Designing an antibody Fv against a glutaredoxin domain-containing protein

Target sequence: MKVEMYTLSTCPWCNKTKEFFKEKNIDFNYIDYDLADDEEKKRIIADMRQSAGQTSFPFVKIDDEVVVGYDIDKYEELIAKAS

Starting Fv, with each chain numbered sequentially: VH: QVQLQQSGADLVRPGASVKLSCTASGFKLKNQDIHWVKQRPEQGLEWIGRILPFYNEQKYAPKFQDKATLTADTSSNTAYLQLSSLTSEDTAVYYCGRLEFHASWGQGTTLTVSS VL: DIVMTQSQKLMSTSVGDRVSITCKASQIVRVKIAWYQQKPGQSPKPLIYLASLRDTGVPDRFTGSGSGTDFTLTINNVQSDDLADYFCLQAYQESATFGAGTKLELK

This is the structural model for those sequences.
């Protein structure tokens, strides 16, 4: 199972989402949008708009599925599907 | 349709406490940070604090640390602002809202503190 | 405590003008800046978030720029409906503070 995120470094919901996957012992990668350079910021925004039509954080990819925002129920649903 | 509906105008005496409400529709309050903001007539906006309802976690501006208490009831989809030891300085319009992205503000509650 | 300074309290303009409203943070807030519009008797309306992204339904004549400490809201081709108060907001490190506002009025 592959988990990737776009986050903000000072976003409390982003931190709660990282804690959720850590407590489940699920490895994840993330990019803090607010710390990225201008070129990477543009790429992240384009990816978010193309894949979900939204630019909100946290932005969570679980395999081929996108969850916009903090949604534990949806994360658990997709984790169960991948098992 | 996303909406935040606030309680009606209130008139209270100095020294009392008041509890203002903010009910969400079109989204689940528990998954959103809810902010409270004070605006006095012809003055700017002052951030009071925010709550993370699912975790019952609050952060307050220093000025409001001993004045305001933020709570939420996720089963009724409602956030609350309690103001204590009211003075004339607390006379203002109070807003609840989501502030950063997908921002949505309630209509405001006018509080008047008068002898 | 992060102070947001809008040095212009009042700006006079004409329909069709370009105006720039500035906001300066007392410390680095990166891009966690939003801009709001407020008319008398109304709730603040969102315009810009994350320094430069327009909120839903905001005309493209409103643009936001800046990072770090210096931020600008630019209104191109000012319309009479744009005459309002404009506030910046920082939300860095899970707290927020507002600028004192800039009133935009007709000459």
């Amino acid at each position: 199972m592959k988990v990737e995120m776009y986050t903000l470094s000072t976003c409390p919901w982003c931190n709660k989402t990282k804690e959720f996957f850590k407590e489940k012992n699920i490895d994840f990668n993330y990019i803090d949008y607010d710390l990225a350079d201008d070129e990477e910021k543009k790429r992240i925004i384009a990816d978010m708009r193309q894949s979900a039509g939204q630019t909100s954080f946290p932005f969570v990819k679980i395999d081929d599925e996108v969850v916009v925002g903090y949604d534990i129920d949806k994360y658990e649903e997709l984790i169960a599907k991948a098992s | 349709q996303v909406q935040l509906q606030q309680s009606g105008a209130d008139l209270v005496r100095p020294g009392a406490s008041v509890k203002l409400s903010c009910t969400a529709s079109g989204f689940k309050l528990k998954n959103q940070d809810i902010h409270w903001v004070k605006q006095r007539p012809e003055q700017g906006l002052e951030w009071i604090g925010r709550i993370l309802p699912f975790y019952n976690e609050q952060k307050y501006a220093p000025k409001f640390q001993d004045k305001a208490t933020l709570t939420a009831d996720t089963s009724s989809n409602t956030a609350y602002l309690q103001l204590s030891s009211l003075t004339s300085e607390d006379t203002a319009v109070y807003y609840c809202g989501r502030l950063e992205f997908h921002a949505s503000w309630g209509q405001g509650t006018t509080l008047t503190v008068s002898s | 405590d992060i102070v947001m300074t809008q040095s212009q309290k009042l700006m006079s303009t004409s329909v069709g003008d370009r105006v720039s409203i500035t906001c300066k943070a007392s410390q680095i807030v990166r891009v966690k800046i939003a801009w709001y519009q407020q008319k008398p008797g109304q709730s603040p309306k969102p315009l810009i978030y994350l320094a430069s992204l327009r909120d839903t339904g905001v005309p493209d004549r409103f643009t936001g720029s800046g990072s770090g400490t210096d931020f600008t809201l630019t209104i191109n081709n000012v319309q009479s409906d744009d005459l309002a108060d404009y506030f910046c907001l920082q939300a860095y490190q899970e707290s927020a503070t507002f600028g004192a506002g800039t009133k935009l009025e007709l000459k």

All structures and binding outcomes here were predicted by computation, and none was measured.

1. The first round made heavy-chain K30I + L52Y + H102N in the starting design, the initial template. Leu52 had packed on target Pro12 and Trp13, while Lys30 grazed Trp13 and Asp73, and His102 grazed Gln54 and Ser56. The predicted effect was strongly negative. No reliable pose emerged. Tyrosine may have been too bulky at position 52, although any of the substitutions could have been responsible.

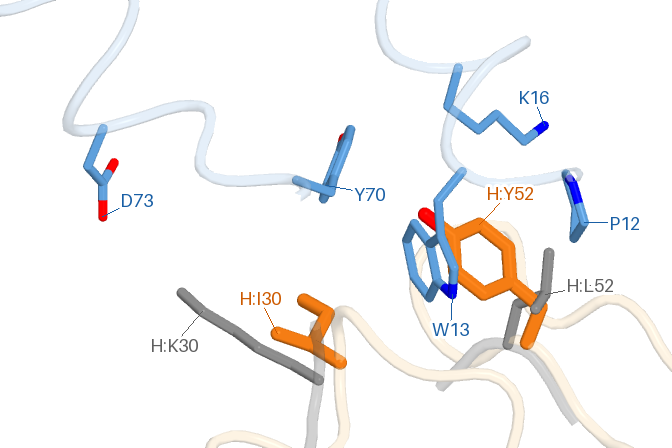
Heavy-chain L52Y + K30I overlaid on the template's pose near target Pro12, Trp13 and Asp73, with old side chains gray, new ones orange and target residues blue. Only one of the repeated predictions is pictured each time, with dashes for its possible hydrogen bonds; only those that persist from model to model count as bonds in the text.

2. Heavy-chain R50N + L52R came with light-chain K32Y. Arg50 had brushed target Pro12, Leu52 had packed on Pro12 and Trp13, and Lys32 had hydrogen-bonded to Thr10. The set was predicted to diminish binding sharply. The Fv could not be placed with confidence, perhaps because a charged arginine suited the proline and indole rings less well than leucine.

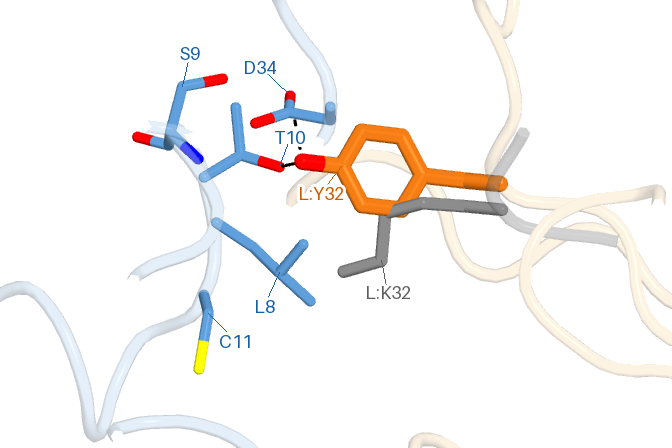
Light-chain K32Y near target Leu8, Thr10 and Asp34.

3. This round combined heavy-chain F54L with light-chain K32Q + Y92G. Phe54 had lightly touched target Trp13 and Tyr70, while Lys32 and Tyr92 both engaged Thr10. The predicted effect was neutral, and the template stayed. Leu54 packed on target Tyr70 and Gln32 on Leu8, but Gly92 made no lasting contact. The Thr10 interactions were apparently dispensable or compensated.

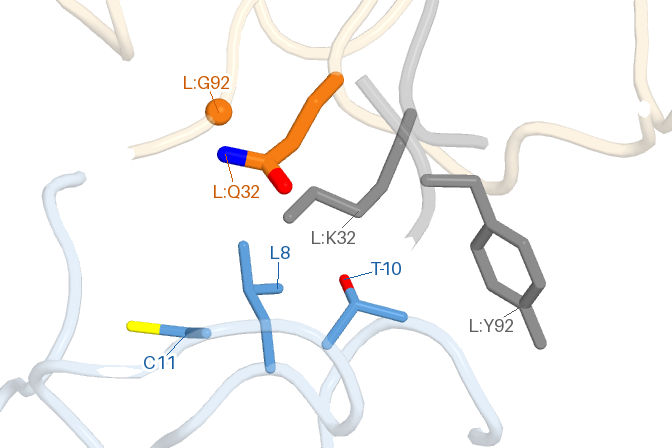
Light-chain K32Q + Y92G beside target Leu8, Thr10 and Cys11.

4. Light-chain Y49H replaced a framework tyrosine that hydrogen-bonded to target Thr55. Predicted binding was essentially unchanged, and the tyrosine was kept. Histidine bonded to Thr55, including its backbone, suggesting that either polar ring could serve this loop.

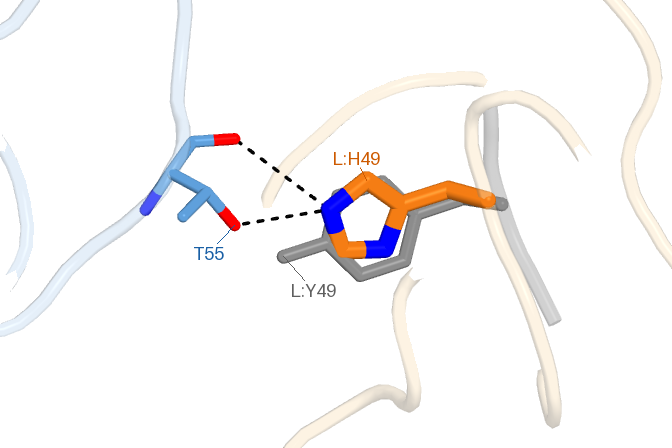
Light-chain Y49H at target Thr55.

5. Heavy-chain L52I + H102F were paired with light-chain L53I. Leu52 had rested on target Pro12 and Trp13, His102 had skimmed Gln54 and Ser56, and Leu53 had packed on Ile45. A large negative effect was predicted. Ile53 reached target Tyr33 as well as Ile45, but Phe102 had no stable contact and Ile52 lost Pro12. Heavy-chain Tyr55 also let go of target Trp13 and Tyr70, so isoleucine's earlier branching may have unsettled this patch.

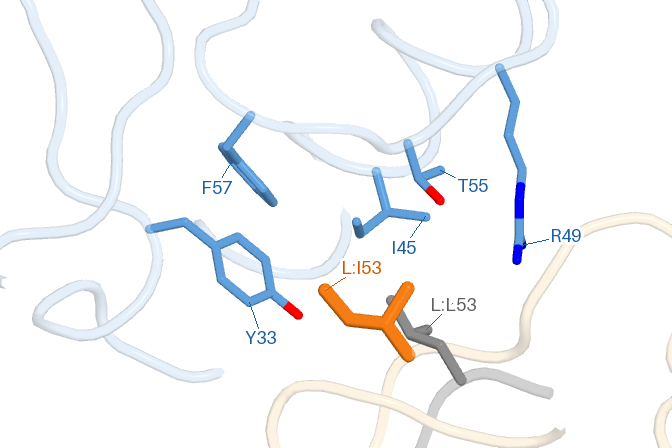
Light-chain L53I near target Tyr33 and Ile45.

6. Next came heavy-chain Y55F with light-chain Y92G + Q93G. Tyr55 had packed on target Trp13, Lys16 and Tyr70, also hydrogen-bonding to Tyr70. Tyr92 had packed on Thr10, which Gln93 only brushed. The predicted effect was negligible, so the template stood. Phe55 kept the packing without the hydrogen bond, implying that the ring mattered more than its hydroxyl. Both glycines merely grazed target Thr10.

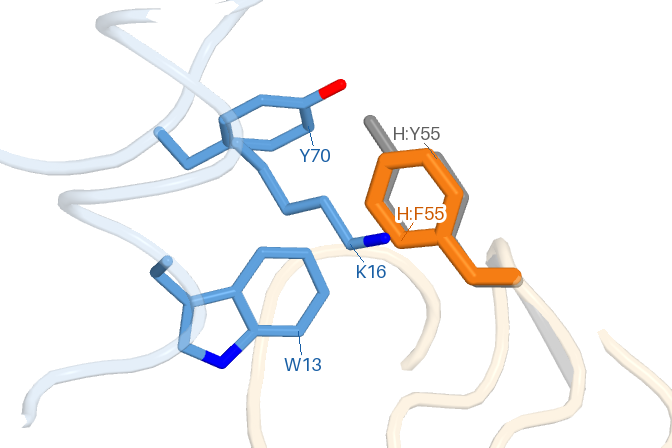
Heavy-chain Y55F among target Trp13, Lys16 and Tyr70.

7. Heavy-chain Y55F returned with light-chain K32F + E94N. Tyr55 had lain against target Trp13, Lys16 and Tyr70, Lys32 had bonded to Thr10, and Glu94 had packed on Pro12. The combination was predicted to boost binding and became the template. Phe55 and Asn94 preserved the packing, while Phe32 settled on target Leu8 and Asp34. Light-chain Arg30 gained a hydrogen bond to target Ser9 and a salt bridge with Asp34, and heavy-chain Asp33 bonded to target Trp13. This fuller fit may explain the gain, which could not be assigned to one substitution.

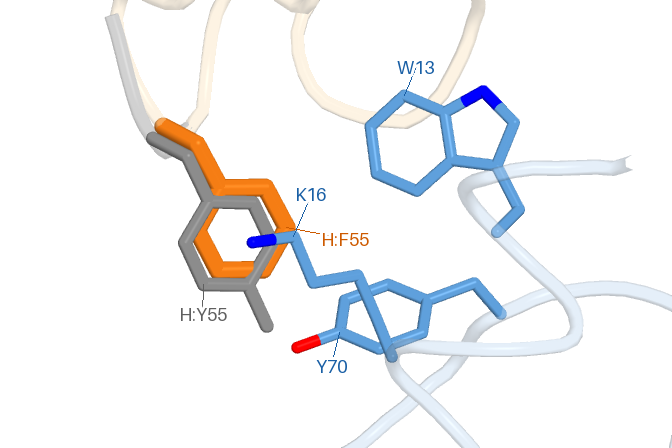
Heavy-chain Y55F against target Trp13, Lys16 and Tyr70.

8. Heavy-chain Q32K altered a residue in marginal contact with target Trp13. The predicted effect was positive, and Lys32 entered the template. The lysine touched Trp13 just as faintly, so the contacts did not explain the benefit.

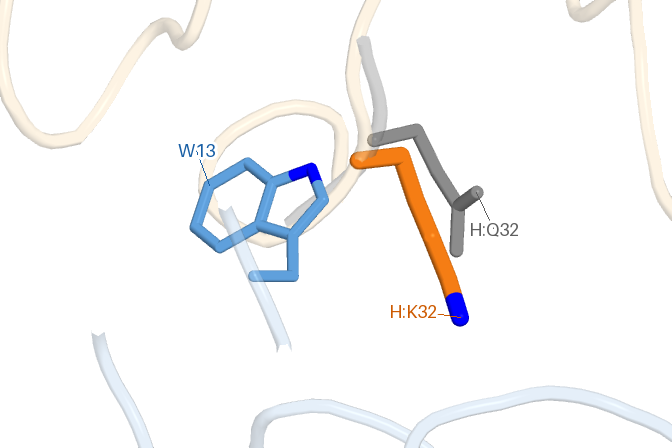
Heavy-chain Q32K near target Trp13.

9. Heavy-chain N31T + K32Y were joined by light-chain Y92E. Asn31 had packed on target Tyr70, Lys32 had grazed Trp13, and Tyr92 had packed on Thr10. Together they were predicted to diminish binding greatly, leaving no dependable pose. Giving up the favorable lysine may have contributed, as may disturbing the Tyr70 contact or placing a charge near Thr10.

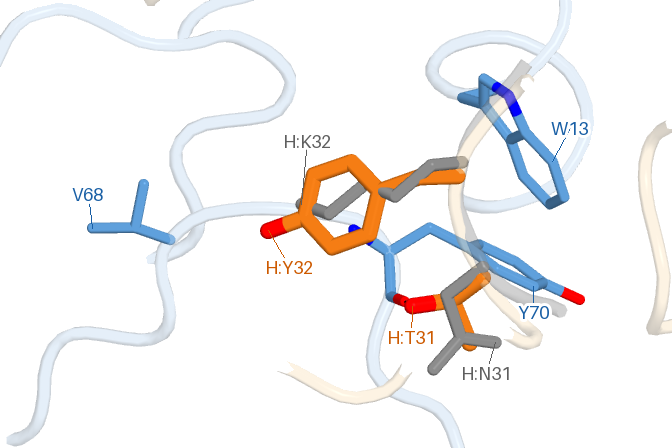
Heavy-chain N31T + K32Y near target Trp13, Val68 and Tyr70.

10. This round tried heavy-chain R50F + F55Y with light-chain L50M. Arg50 had skimmed target Pro12, Phe55 had packed on Trp13, Lys16 and Tyr70, and Leu50 had sat against Leu8, Tyr33 and Phe57. The predicted effect was negative. Phe50 still only skimmed target Pro12, and Tyr55 regained its bond to Tyr70. Met50, however, lost target Phe57, and light-chain Tyr92 and Gln93 lost Thr10. The poorer packing plausibly outweighed the restored bond.

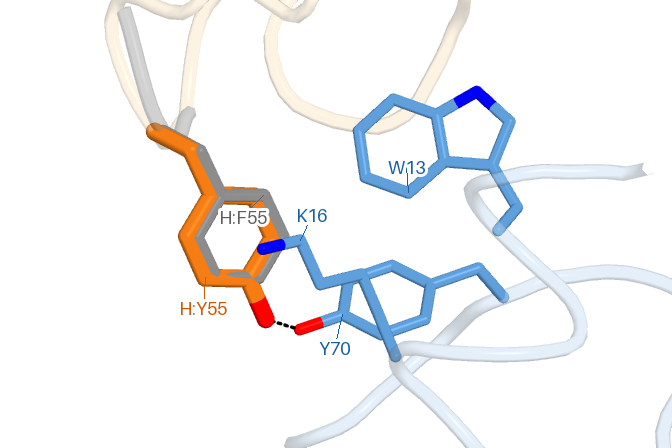
Heavy-chain F55Y beside target Trp13, Lys16 and Tyr70.

11. Light-chain F32M exchanged the ring that packed on target Leu8 and Asp34 for a flexible side chain. No appreciable effect was predicted, and Phe32 remained. Methionine only brushed target Leu8, Thr10 and Asp34, and light-chain Tyr92 lost its Thr10 packing. Close packing here therefore seemed optional.

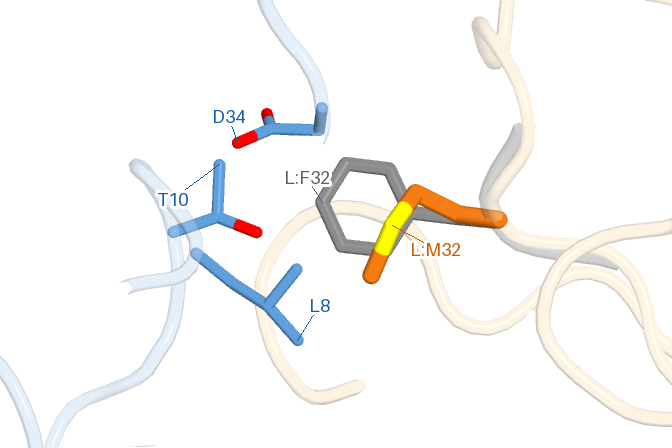
Light-chain F32M near target Leu8, Thr10 and Asp34.

12. Heavy-chain L52V accompanied light-chain Y49R + Y92R. Leu52 had covered target Pro12 and Trp13, Tyr49 had hydrogen-bonded to Thr55, and Tyr92 had packed on Thr10. The predicted effect was heavily negative, and the pose became uncertain. Valine may have been too short to span Pro12 and Trp13, though the arginines could also have been at fault.

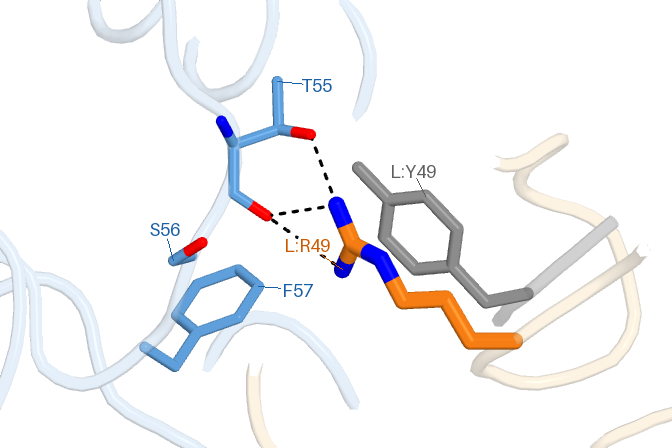
Light-chain Y49R near target Thr55, Ser56 and Phe57.

13. Heavy-chain F101E was combined with light-chain D55Q + A91Y. Phe101 had packed on target Leu8, Ser56 and Phe57, whereas Asp55 and Ala91 had no persistent target contact. These substitutions were predicted to boost binding, and all passed into the template. Glu101 packed on target Gln54 and Thr55 and hydrogen-bonded to the backbones and side chains of Thr55 and Ser56. Light-chain Asn94 gained a bond to the target Thr10 backbone, while heavy-chain His102 lost one to target Ser56. A carboxylate suits a loop offering amide and hydroxyl donors, making Glu101 a likely contributor. Gln55 and Tyr91 stayed off the target but may have helped indirectly.

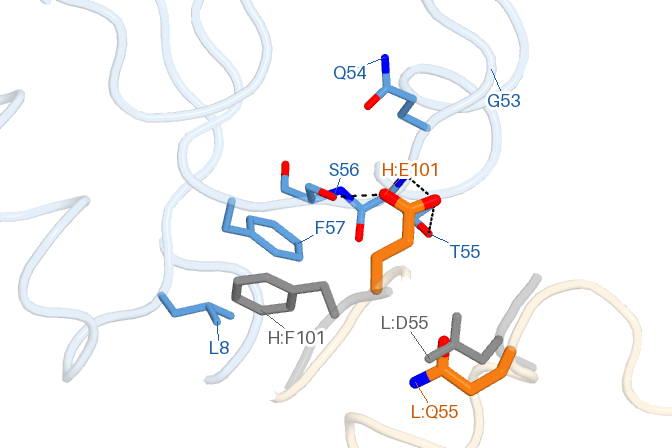
Heavy-chain F101E + light-chain D55Q near target Gln54, Thr55, Ser56 and Phe57.

14. Heavy-chain K32Y + R50L were tried with light-chain L50F. Lys32 and Arg50 had grazed target Trp13 and Pro12, respectively, and Leu50 had packed on Leu8, Tyr33 and Phe57. Binding was predicted to diminish steeply. Tyr32 still grazed target Trp13 and Phe50 kept leucine's partners, but heavy-chain Leu50 lost touch, and light-chain Tyr49 lost its bond to the target Thr55 backbone. These modest shifts hardly explained the drop, hinting at indirect roles for the replaced residues.

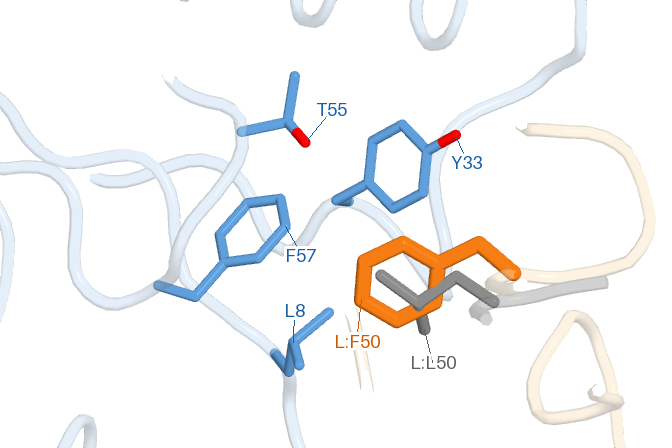
Light-chain L50F among target Leu8, Tyr33 and Phe57.

15. Heavy-chain H102F came with light-chain R30S + N94K. His102 had no regular target contact, Arg30 had engaged target Ser9, Asp34 and Leu35, and Asn94 had bonded to Thr10 and packed on Pro12. The predicted effect was about nil, and the template was retained. Ser30 only brushed target Asp34 and Lys94 disengaged, while Phe102 packed on Gln54. New contacts elsewhere with target Thr10, Trp13 and Tyr70 may have offset the losses.

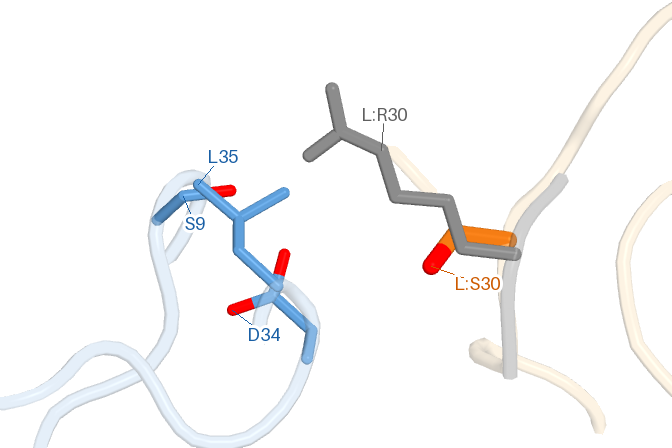
Light-chain R30S near target Ser9, Asp34 and Leu35.

16. Light-chain N94D put a charge on the residue that bonded to the target Thr10 backbone and packed on Pro12. Predicted binding held level, so Asn94 stayed. Aspartate kept the packing but lost the bond, while heavy-chain Pro53 and Phe54 gained packing on target Trp13. The bond was apparently not essential.

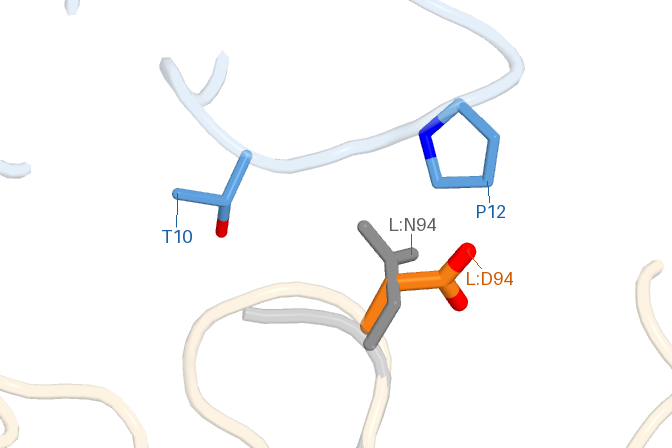
Light-chain N94D beside target Thr10 and Pro12.

17. Heavy-chain F54Y + F55Y were paired with light-chain L53K. Phe54 had skimmed target Tyr70, Phe55 had packed on Trp13, Lys16 and Tyr70, and Leu53 had packed on Ile45. The predicted effect was severely negative, with no trustworthy pose. Tyr55 had been compatible with earlier poses, so suspicion fell more on the hydroxyl at position 54 or the charge facing hydrophobic Ile45.

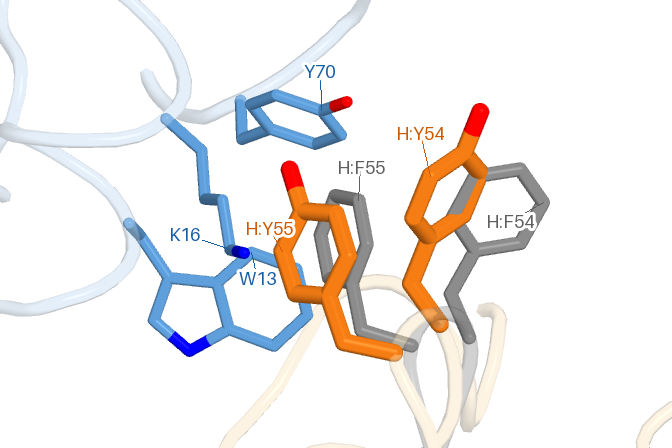
Heavy-chain F55Y + F54Y overlaid on the template's pose near target Trp13, Lys16 and Tyr70.

The best design was the template from round 13, carrying heavy-chain Q32K + Y55F + F101E and light-chain K32F + D55Q + A91Y + E94N. It had a confidently modelled interface and was predicted to bind far better than the start.

Final sequence: VH: QVQLQQSGADLVRPGASVKLSCTASGFKLKNKDIHWVKQRPEQGLEWIGRILPFFNEQKYAPKFQDKATLTADTSSNTAYLQLSSLTSEDTAVYYCGRLEEHASWGQGTTLTVSS VL: DIVMTQSQKLMSTSVGDRVSITCKASQIVRVFIAWYQQKPGQSPKPLIYLASLRQTGVPDRFTGSGSGTDFTLTINNVQSDDLADYFCLQYYQNSATFGAGTKLELK

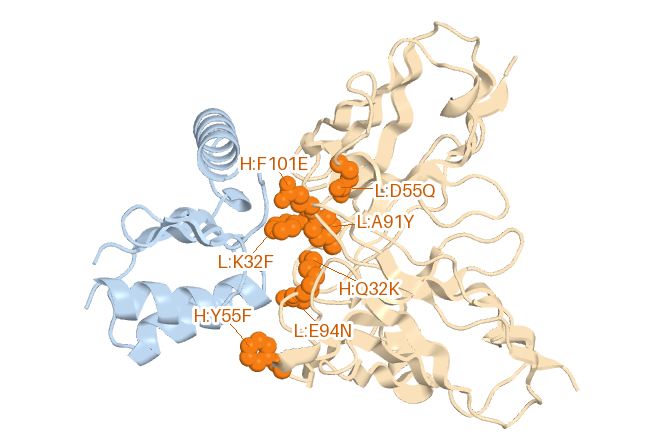
The final complex, with the target pale blue, the binder pale orange and side chains that differ from the start as orange spheres.

The predictions favored nonpolar packing around target Pro12, Trp13 and Tyr70, supplied by heavy-chain Leu52 and an aromatic ring at position 55. Around that patch, heavy-chain Asp33 hydrogen-bonded to target Trp13, while Glu57 and Lys30 formed salt bridges with target Lys16 and Asp73. Lysine was preferred over glutamine at heavy-chain position 32, for reasons the contacts left unclear.

At the target's Gln54 to Ser56 loop, the predictions favored hydrogen bonding, from heavy-chain Glu101 and a polar ring at light-chain position 49. Light-chain Leu50 suited target Leu8, Tyr33 and Phe57, and Leu53 suited target Ile45. Light-chain positions 30, 32, 92 and 94 were more forgiving, although some variants with Tyr32 or a charged residue at 92 fared badly.

The predictions argued against replacing heavy-chain Leu52, Arg50 or Lys32, or light-chain Leu50 or Leu53. Every variant that did so lost predicted binding, though each also carried other substitutions, so no single one was shown to be the cause.